# Reading a nanobody interface on phosphoribosylpyrophosphate synthetase

The starting design is a nanobody of 116 residues that settles into no reliable position on its target, a Bacteroidota sequence annotated as phosphoribosylpyrophosphate synthetase and possibly just one domain of it. All structures here, and all judgments of whether binding rises, falls or holds, are computed rather than measured.

Target sequence: MDQKFHYATVTEAISQLKEQGYTLDFNLIENQFKAGEQAFAANEFEIVDLYRYEGASDPADEAIVYALASASGIKGILVSGYGISTDDASTESLQQLHYKYQQSQQR

Starting nanobody: QVQLQESGGGLVQPGGSLRLSCAASGDISGVNILGWYRQSPGKQRELVATILRSGRTYHVYSVKGRFTISRENAKNAWYLQMNSLKPEDTGVYYCHAEWSVFSSSWGQGTQVTVSS

Modelled complex:
């Protein structure tokens, strides 16, 4: 299946995702996706798509834009490298989500 | 494009049961979100239940405990078991599959009528 999800910039990716209903801007803190005062357990979500971007000043500072959806229909965006939580549980949860997504693409 | 076809709708008395099936023309094992929606007369289409690739499910409050979504990847199908049906459940039920942000498909709909 030939699908076009690669966008030239992070801003373009966010704009397009929001047009498709991914309107919440998440932070991942204490194993929860938080958007303003709303909080959702991270394990209720799956990565639907992701887009990788090289850092502007250092190629090793990769940014990843995640499109996230829950079974209940909650849809939002997480951007790594923009102040994402540093706690171990949140880091592990994101790695597990990312690993599961990569496995689904290799199938 | 993947085609979706619902079956199992019909007329049933209150308290009865129906099982809806959605058959996909292609492999669903990698599909992120599978769902059932319904549209009651005079209302917009609303979510009824979803099942993620992980197997995690969600049911809207009005059907929780009565309806159960399940998926059978080997048959490229998913189901909605509807028990203890009420007149309020009457409507056209649509199956839906979302492969990615921009790639999804809808079925044509199957009528469910709950009336004595």
């Amino acid at each position: 299946m030939d699908q076009k999800f690669h966008y030239a910039t992070v801003t373009e990716a966010i704009s397009q995702l929001k047009e498709q209903g991914y309107t919440l801007d998440f932070n991942l803190i204490e194993n929860q996706f938080k958007a303003g005062e709303q909080a959702f357990a991270a394990n209720e979500f799956e990565i639907v798509d992701l887009y990788r971007y090289e850092g502007a000043s250092d190629p090793a500072d990769e940014a990843i834009v995640y499109a996230l959806a829950s079974a209940s229909g909650i849809k939002g965006i997480l951007v790594s490298g923009y102040g994402i939580s540093t706690d171990d549980a949140s880091t592990e949860s994101l790695q597990q989500l990312h690993y599961k997504y990569q496995q689904s693409q290799q199938r | 494009q993947v085609q979706l076809q619902e079956s199992g709708g019909g007329l049933v008395q209150p308290g009865g049961s129906l099982r809806l099936s959605c058959a996909a023309s292609g492999d669903i094992s990698g599909v992120n979100i599978l769902g059932w929606y319904r549209q009651s007369p005079g209302k917009q289409r609303e979510l009824v239940a979803t099942i993620l690739r992980s197997g995690r499910t969600y049911h809207v409050y009005s059907v929780k405990g009565r309806f159960t979504i399940s998926r059978e990847n080997a048959k490229n199908a998913w189901y909605l078991q509807m028990n203890s049906l009420k007149p309020e459940d009457t409507g056209v039920y649509y199956c839906h599959a979302e492969w990615s942000v921009f790639s999804s498909s809808w079925g044509q709909g199957t009528q469910v009528t709950v009336s004595s």

Residues are numbered sequentially along each chain, without an antibody numbering scheme. Mutations are always in the binder, and each variant is made from and compared with the baseline, the best design so far.

## CDR3 and its neighbouring loops

What impact is Ser100Gly + Val101Pro predicted to have on binding strength? Predicted binding strength increases, and this variant becomes the baseline. The nanobody now has a defined pose, with its Pro101 in CDR3 resting against the target's Leu17, Tyr22, Val48 and Asp49, and its Gly100 just grazing Val48. Glycine permits unusual backbone angles and proline restricts them, so the pair may shape a turn that fits this largely nonpolar patch. Neither mutation can take the credit alone.

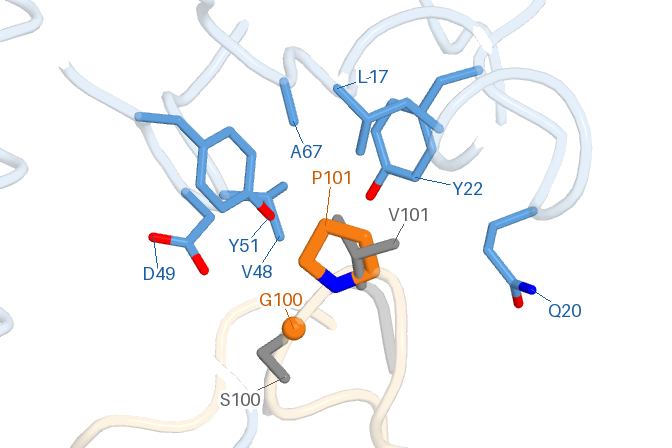
Ser100Gly + Val101Pro near the target's Leu17, Tyr22, Val48 and Asp49, with old side chains in gray, new ones in orange and target residues in blue. Dashes in these pictures mark polar contacts in a single prediction; the text counts only contacts that most of the models share.

Does Asn32Tyr + Arg56Glu give better modelled affinity than the baseline? No, modelled affinity is far poorer, and the pose becomes uncertain. In the baseline, CDR1's Asn32 lies against the target's Val48 and hydrogen-bonds to its backbone, while CDR2's Arg56 bonds to the backbone of target Asn43 and leans on Glu44. Tyrosine may be too large for the first site, and glutamate may be repelled by Glu44 at the second.

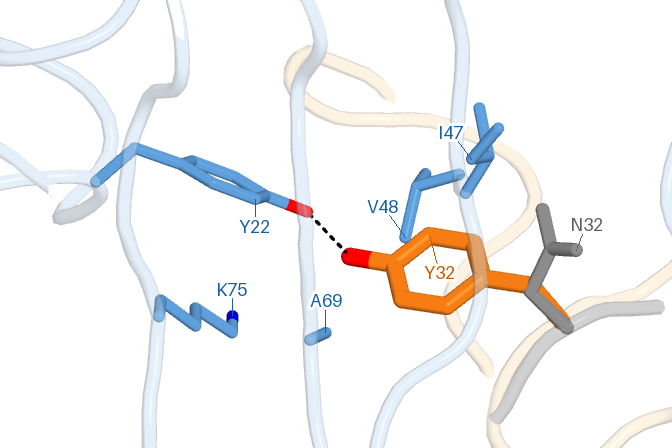
Asn32Tyr, with the target's Tyr22, Ile47, Val48, Ala69 and Lys75.

What is the computed verdict on Leu52Lys + Arg56Lys: tighter, looser or the same? Much looser, by prediction, with no dependable pose. The binder's Leu52 in CDR2 normally covers the target's Glu46, Ser70 and Ala71. Although lysine could in principle pair with Glu46, burying its charge in place of a compact hydrocarbon may be costly. The simultaneous loss of the binder's Arg56 could also contribute.

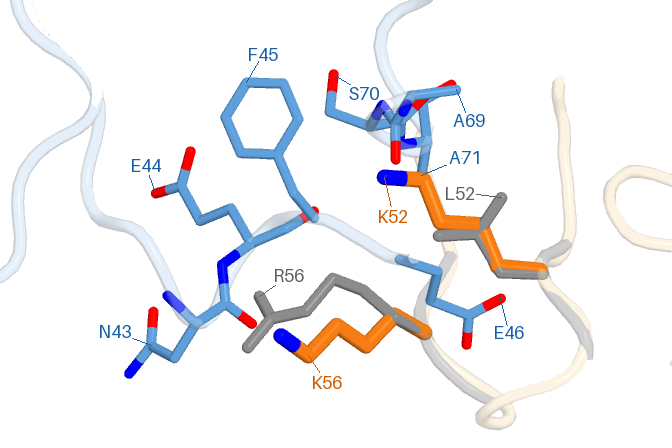
Leu52Lys + Arg56Lys laid onto the earlier design's pose, near the target's Asn43, Glu44, Glu46, Ser70 and Ala71.

Is Leu52Asn + Phe102Glu expected to be a gain-of-affinity change? No, it sharply reduces expected affinity, and no clear pose remains. The variant gives up both the CDR2 leucine over the target's Glu46, Ser70 and Ala71 and the CDR3 phenylalanine against the target's helical Gln16, Leu17 and Gln20. Both replacements are polar and costly to remove from water, which probably makes them poor substitutes for nonpolar packing.

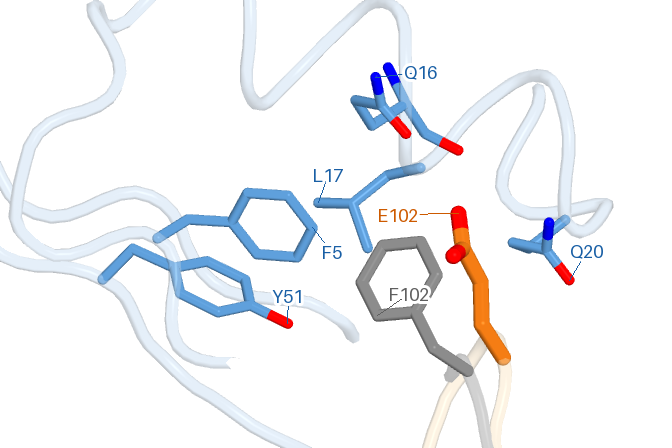
Phe102Glu laid onto the earlier design's pose, beside the target's Phe5, Gln16, Leu17 and Gln20.

## CDR1 and the loops paired with it

Going by the prediction, would I regret ordering Val31Ala + Arg56Leu? No, it improves predicted binding, and both mutations pass into the new baseline. Binder position 31 has no lasting target contact as either valine or alanine. Leu56 still leans on the target's Glu44 but lacks the arginine's hydrogen bond to Asn43, and a hydrogen bond from the binder's Glu98 to target Tyr22 also disappears. These contacts do not explain the gain, though they suggest that both bonds are dispensable.

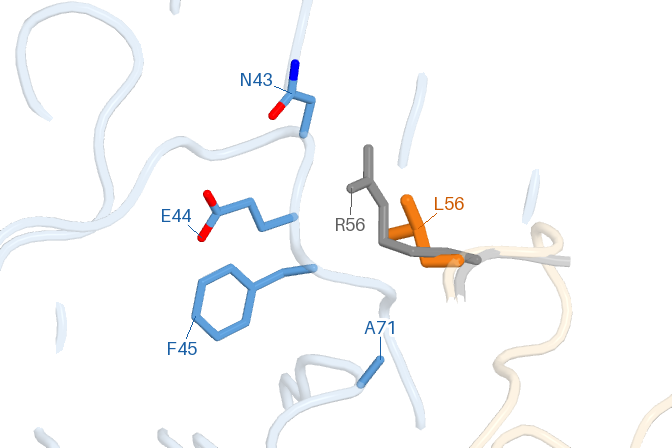
Arg56Leu, with the target's Asn43, Glu44, Phe45 and Ala71.

Can you tell me whether modelled binding gets worse or better with Asn32Ile + Pro101Val? Worse, most likely. The binder's Ile32 touches the target's Glu46 and Val48 but cannot make the asparagine's bond to the Val48 backbone. Its Val101 keeps the proline's partners, reaches target Gln20 and adds a backbone hydrogen bond to Asp49. Next door, however, the binder's Phe102 lifts away from target Gln16 and Leu17, so the new contacts may come at a neighbour's expense.

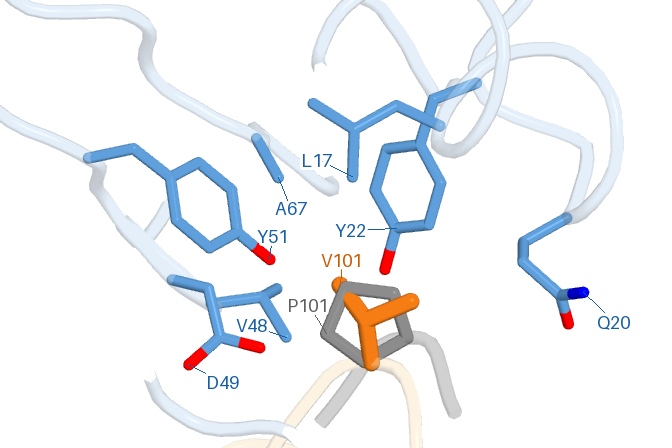
Pro101Val among the target's Leu17, Gln20, Tyr22, Val48 and Asp49.

How is Ser29Gly + Trp99Leu predicted to affect binding strength? Predicted strength decreases. The binder's Ser29 in CDR1 only brushes the target's Arg107, its Trp99 in CDR3 only brushes Val48, and neither replacement keeps a steady contact. A new hydrogen bond from binder Arg53 to target Ser104 does not compensate. With so little direct contact lost, the cause may lie in how these residues support their own loops.

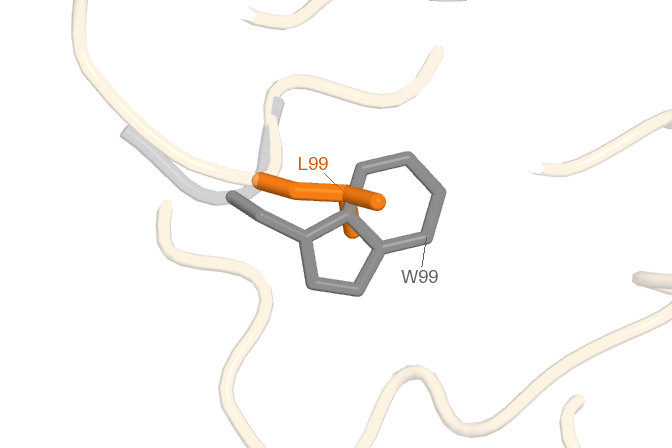
Trp99Leu, with no target residue close enough to be drawn.

Does Asn32Ile by itself give better computed affinity than the baseline? No, computed affinity is poorer. Isoleucine still sits against the target's Val48 but offers no side-chain hydrogen bond to its backbone, and the binder's Phe102 loses touch with target Phe5. A small polar residue seems to suit this strand better than a branched nonpolar one. Because this mutation is unfavorable alone, the earlier paired result cannot be pinned on Pro101Val.

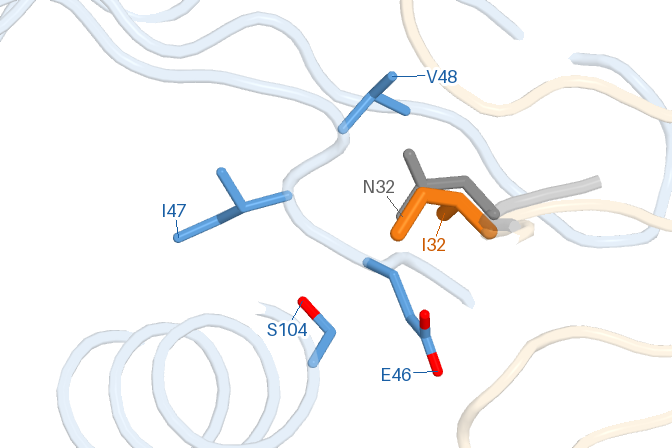
Asn32Ile beside the target's Glu46, Ile47, Val48 and Ser104.

## Along CDR2

Does Thr50Asp come out tighter, looser or the same in the model? Far looser in the model, with the pose no longer defined. The binder's Thr50 hydrogen-bonds to the backbone of the target's Ala71, in a loop just past a strand. Threonine's neutral hydroxyl can donate a hydrogen bond, whereas aspartate normally only accepts. The mutation probably breaks this link and leaves a poorly satisfied charge against the target.

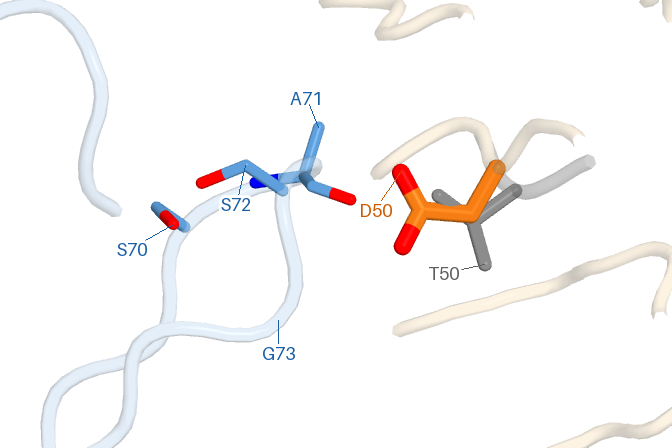
Thr50Asp next to the target's Ser70, Ala71, Ser72 and Gly73.

Is Leu52Val a predicted gain-of-affinity substitution? No, it reduces predicted affinity. Valine still meets the target's Glu46 and Ala71 but no longer reaches Ser70, and the binder's Phe102 again leaves target Phe5. The pose survives, unlike in the paired variants carrying lysine or asparagine here. This position therefore appears to favor a nonpolar side chain with leucine's reach.

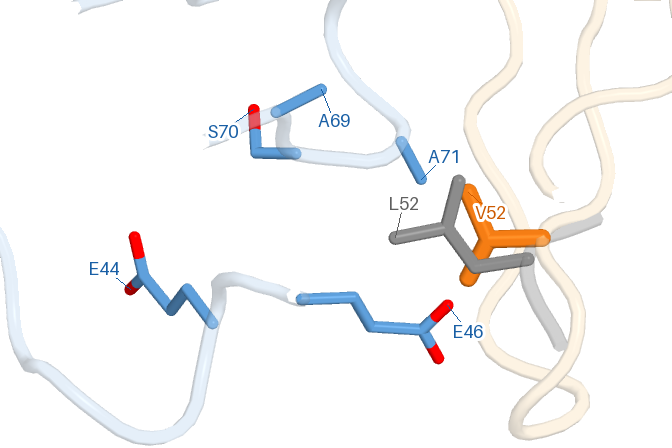
Leu52Val, with the target's Glu46, Ala69, Ser70 and Ala71.

Is Arg53Trp something I'd regret ordering, as far as expected binding goes? No, it greatly improves expected binding and becomes the baseline. Binder position 53 keeps its backbone hydrogen bond to the target's Glu46. Where arginine packs only against target Ser104, tryptophan spreads over Lys100, Gln103 and Ser104 in the helix near the target's C-terminus. The broad ring probably buries the hydrocarbon parts of those side chains, and it removes a positive charge near Lys100. The gain comes even though the binder's Asn32 loses its bond to the Val48 backbone, so that bond is evidently not essential.

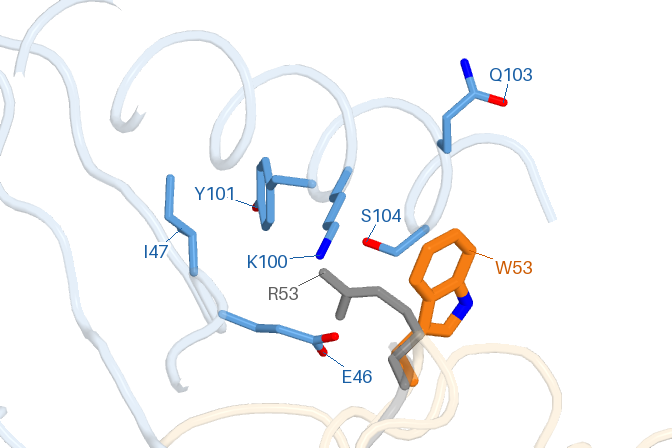
Arg53Trp near the target's Glu46, Lys100, Gln103 and Ser104.

Would you expect binding to get worse or better with Ser29Arg + Tyr58His? Most likely neither: predicted binding is about the same, and the baseline stays. Binder position 29 makes no steady contact before or after. In CDR2, His58 lies on the target's Ala71 and Ser72 just as tyrosine does, and the binder's Thr50 picks up some packing against Ala71. One flat ring seems able to stand in for another.

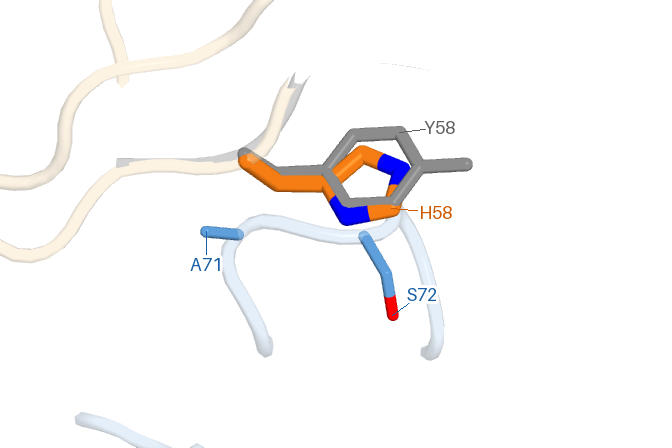
Tyr58His beside the target's Ala71 and Ser72.

What is the modelled impact of Ser54Asp + Tyr58Leu? Modelled binding strength falls steeply, and the pose becomes unreliable. In the baseline, the binder's Ser54 hydrogen-bonds to the target's Glu46 through both backbone and side chain, so aspartate would set one negative charge against another. Leucine meanwhile removes the ring over target Ala71 and Ser72. Repulsion is a plausible cause, but the two mutations are not separated.

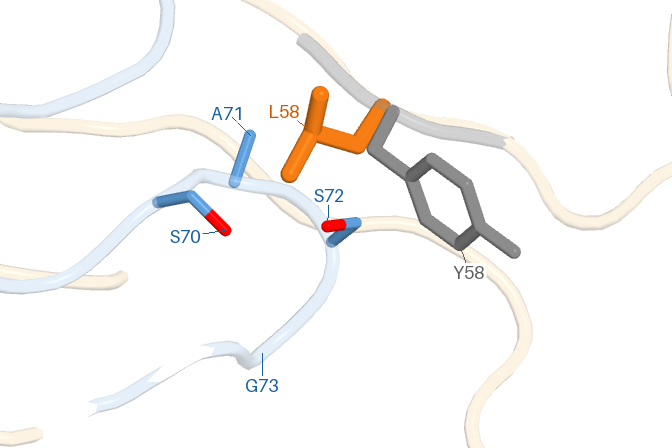
Tyr58Leu laid onto the earlier design's pose, near the target's Ser70, Ala71, Ser72 and Gly73.

## Across the three loops

Does Gly30Ile + Glu98Asp give better predicted affinity than the baseline? No, predicted affinity is much poorer, and the nanobody has no settled position. Its Glu98 in CDR3 forms a salt bridge with the target's Lys75, which the shorter aspartate may struggle to reach. Its Gly30 in CDR1 only skims target Ser104, but a bulky isoleucine could crowd that spot or distort the loop.

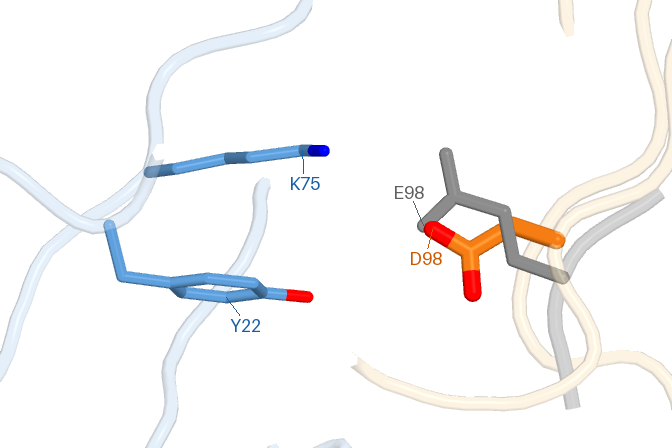
Glu98Asp, with the target's Tyr22 and Lys75.

What verdict does the model give Asp27Gly + Leu56Tyr: tighter, looser or the same? Much looser, as computed. CDR1 loses the faint contact between its Asp27 and the target's Arg107. The binder's Tyr56 rests on target Ala71 instead of Glu44, and its Thr50 also gains packing against Ala71. Leaving Glu44 or loosening CDR1 might matter, but these modest shifts do not account for so large a drop.

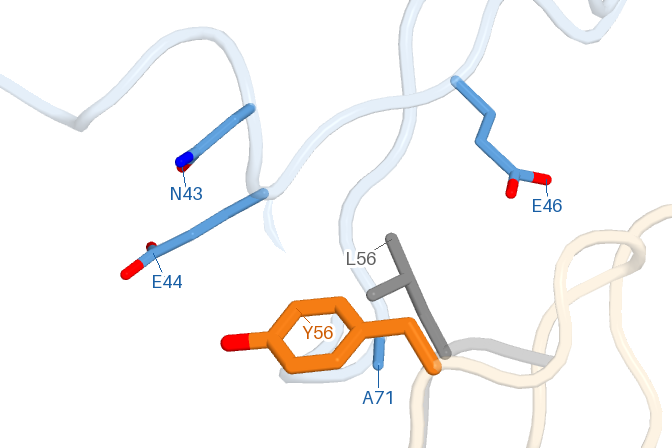
Leu56Tyr near the target's Asn43, Glu44, Glu46 and Ala71.

Is Tyr58His alone a gain-of-affinity substitution in the prediction? No, predicted affinity is essentially unchanged, so the baseline keeps its tyrosine. Histidine preserves the packing on the target's Ala71 and Ser72, which suggests that tyrosine's hydroxyl and extra size add little. The result also implies that Ser29Arg has little effect in the earlier pairing.

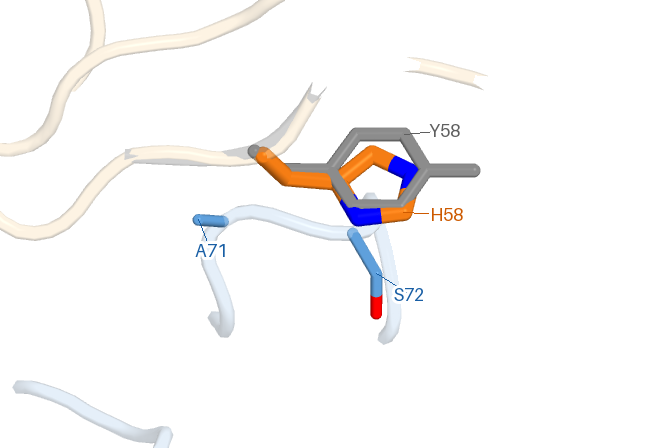
Tyr58His as a single mutation, with the target's Ala71 and Ser72.

On computed binding, would I regret ordering Pro101Arg + Phe102Leu? Probably, since computed binding gets far worse. The binder's Arg101 contacts the target's Asp49 and forms a salt bridge with it, but abandons Leu17, Tyr22 and Val48. In the baseline, the binder's Phe102 nestles among target Phe5, Tyr7, Gln16, Leu17 and Gln20, whereas leucine merely grazes Gln20. A new charge pair apparently cannot repay the loss of so much buried surface.

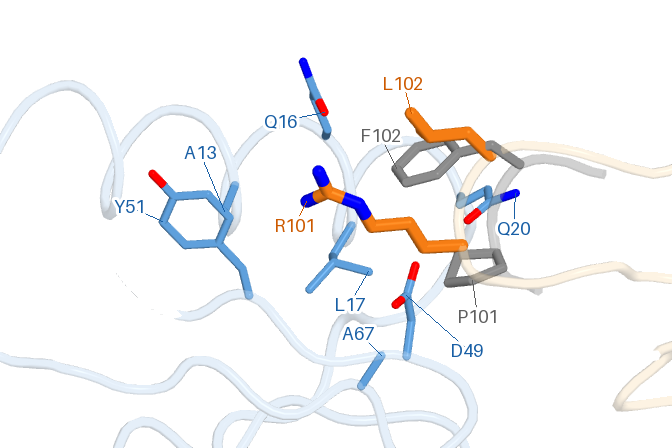
Pro101Arg + Phe102Leu near the target's Gln16, Leu17, Gln20 and Asp49.

## What this target wants from a binder

The best design overall carries Val31Ala + Arg53Trp + Arg56Leu + Ser100Gly + Val101Pro. It is predicted to bind far better than the starting nanobody, and its interface is modelled with confidence.

Final sequence: QVQLQESGGGLVQPGGSLRLSCAASGDISGANILGWYRQSPGKQRELVATILWSGLTYHVYSVKGRFTISRENAKNAWYLQMNSLKPEDTGVYYCHAEWGPFSSSWGQGTQVTVSS

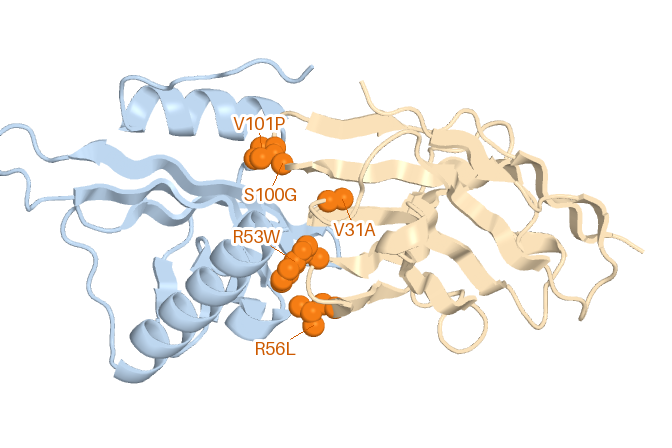
The whole final complex, with the target in pale blue, the binder in pale orange and side chains that differ from the start as orange spheres.

The predictions favor an interface carried by CDR2 and CDR3. In CDR2, the single mutations point to a broad aromatic ring at 53 against the target's Lys100, Gln103 and Ser104, a full-length leucine at 52, and threonine's hydroxyl at 50 for the backbone of target Ala71. Binder position 58 accepts either tyrosine or histidine. In CDR1, asparagine is preferred to isoleucine at 32, beside target Val48.

Other preferences rest on paired mutations and are less certain. The predictions favor the binder's Gly100, Pro101 and Phe102 at the patch around target Leu17, its Glu98 reaching target Lys75, its Ser54 bonding to target Glu46, and its Leu56 against target Glu44.

They disfavor acidic residues at binder positions 50, 54 and 56, polar or shorter side chains at 52, and trading the nonpolar CDR3 tip for charge. On this target, the modelled gains rest more on well-fitted packing than on adding hydrogen bonds or salt bridges.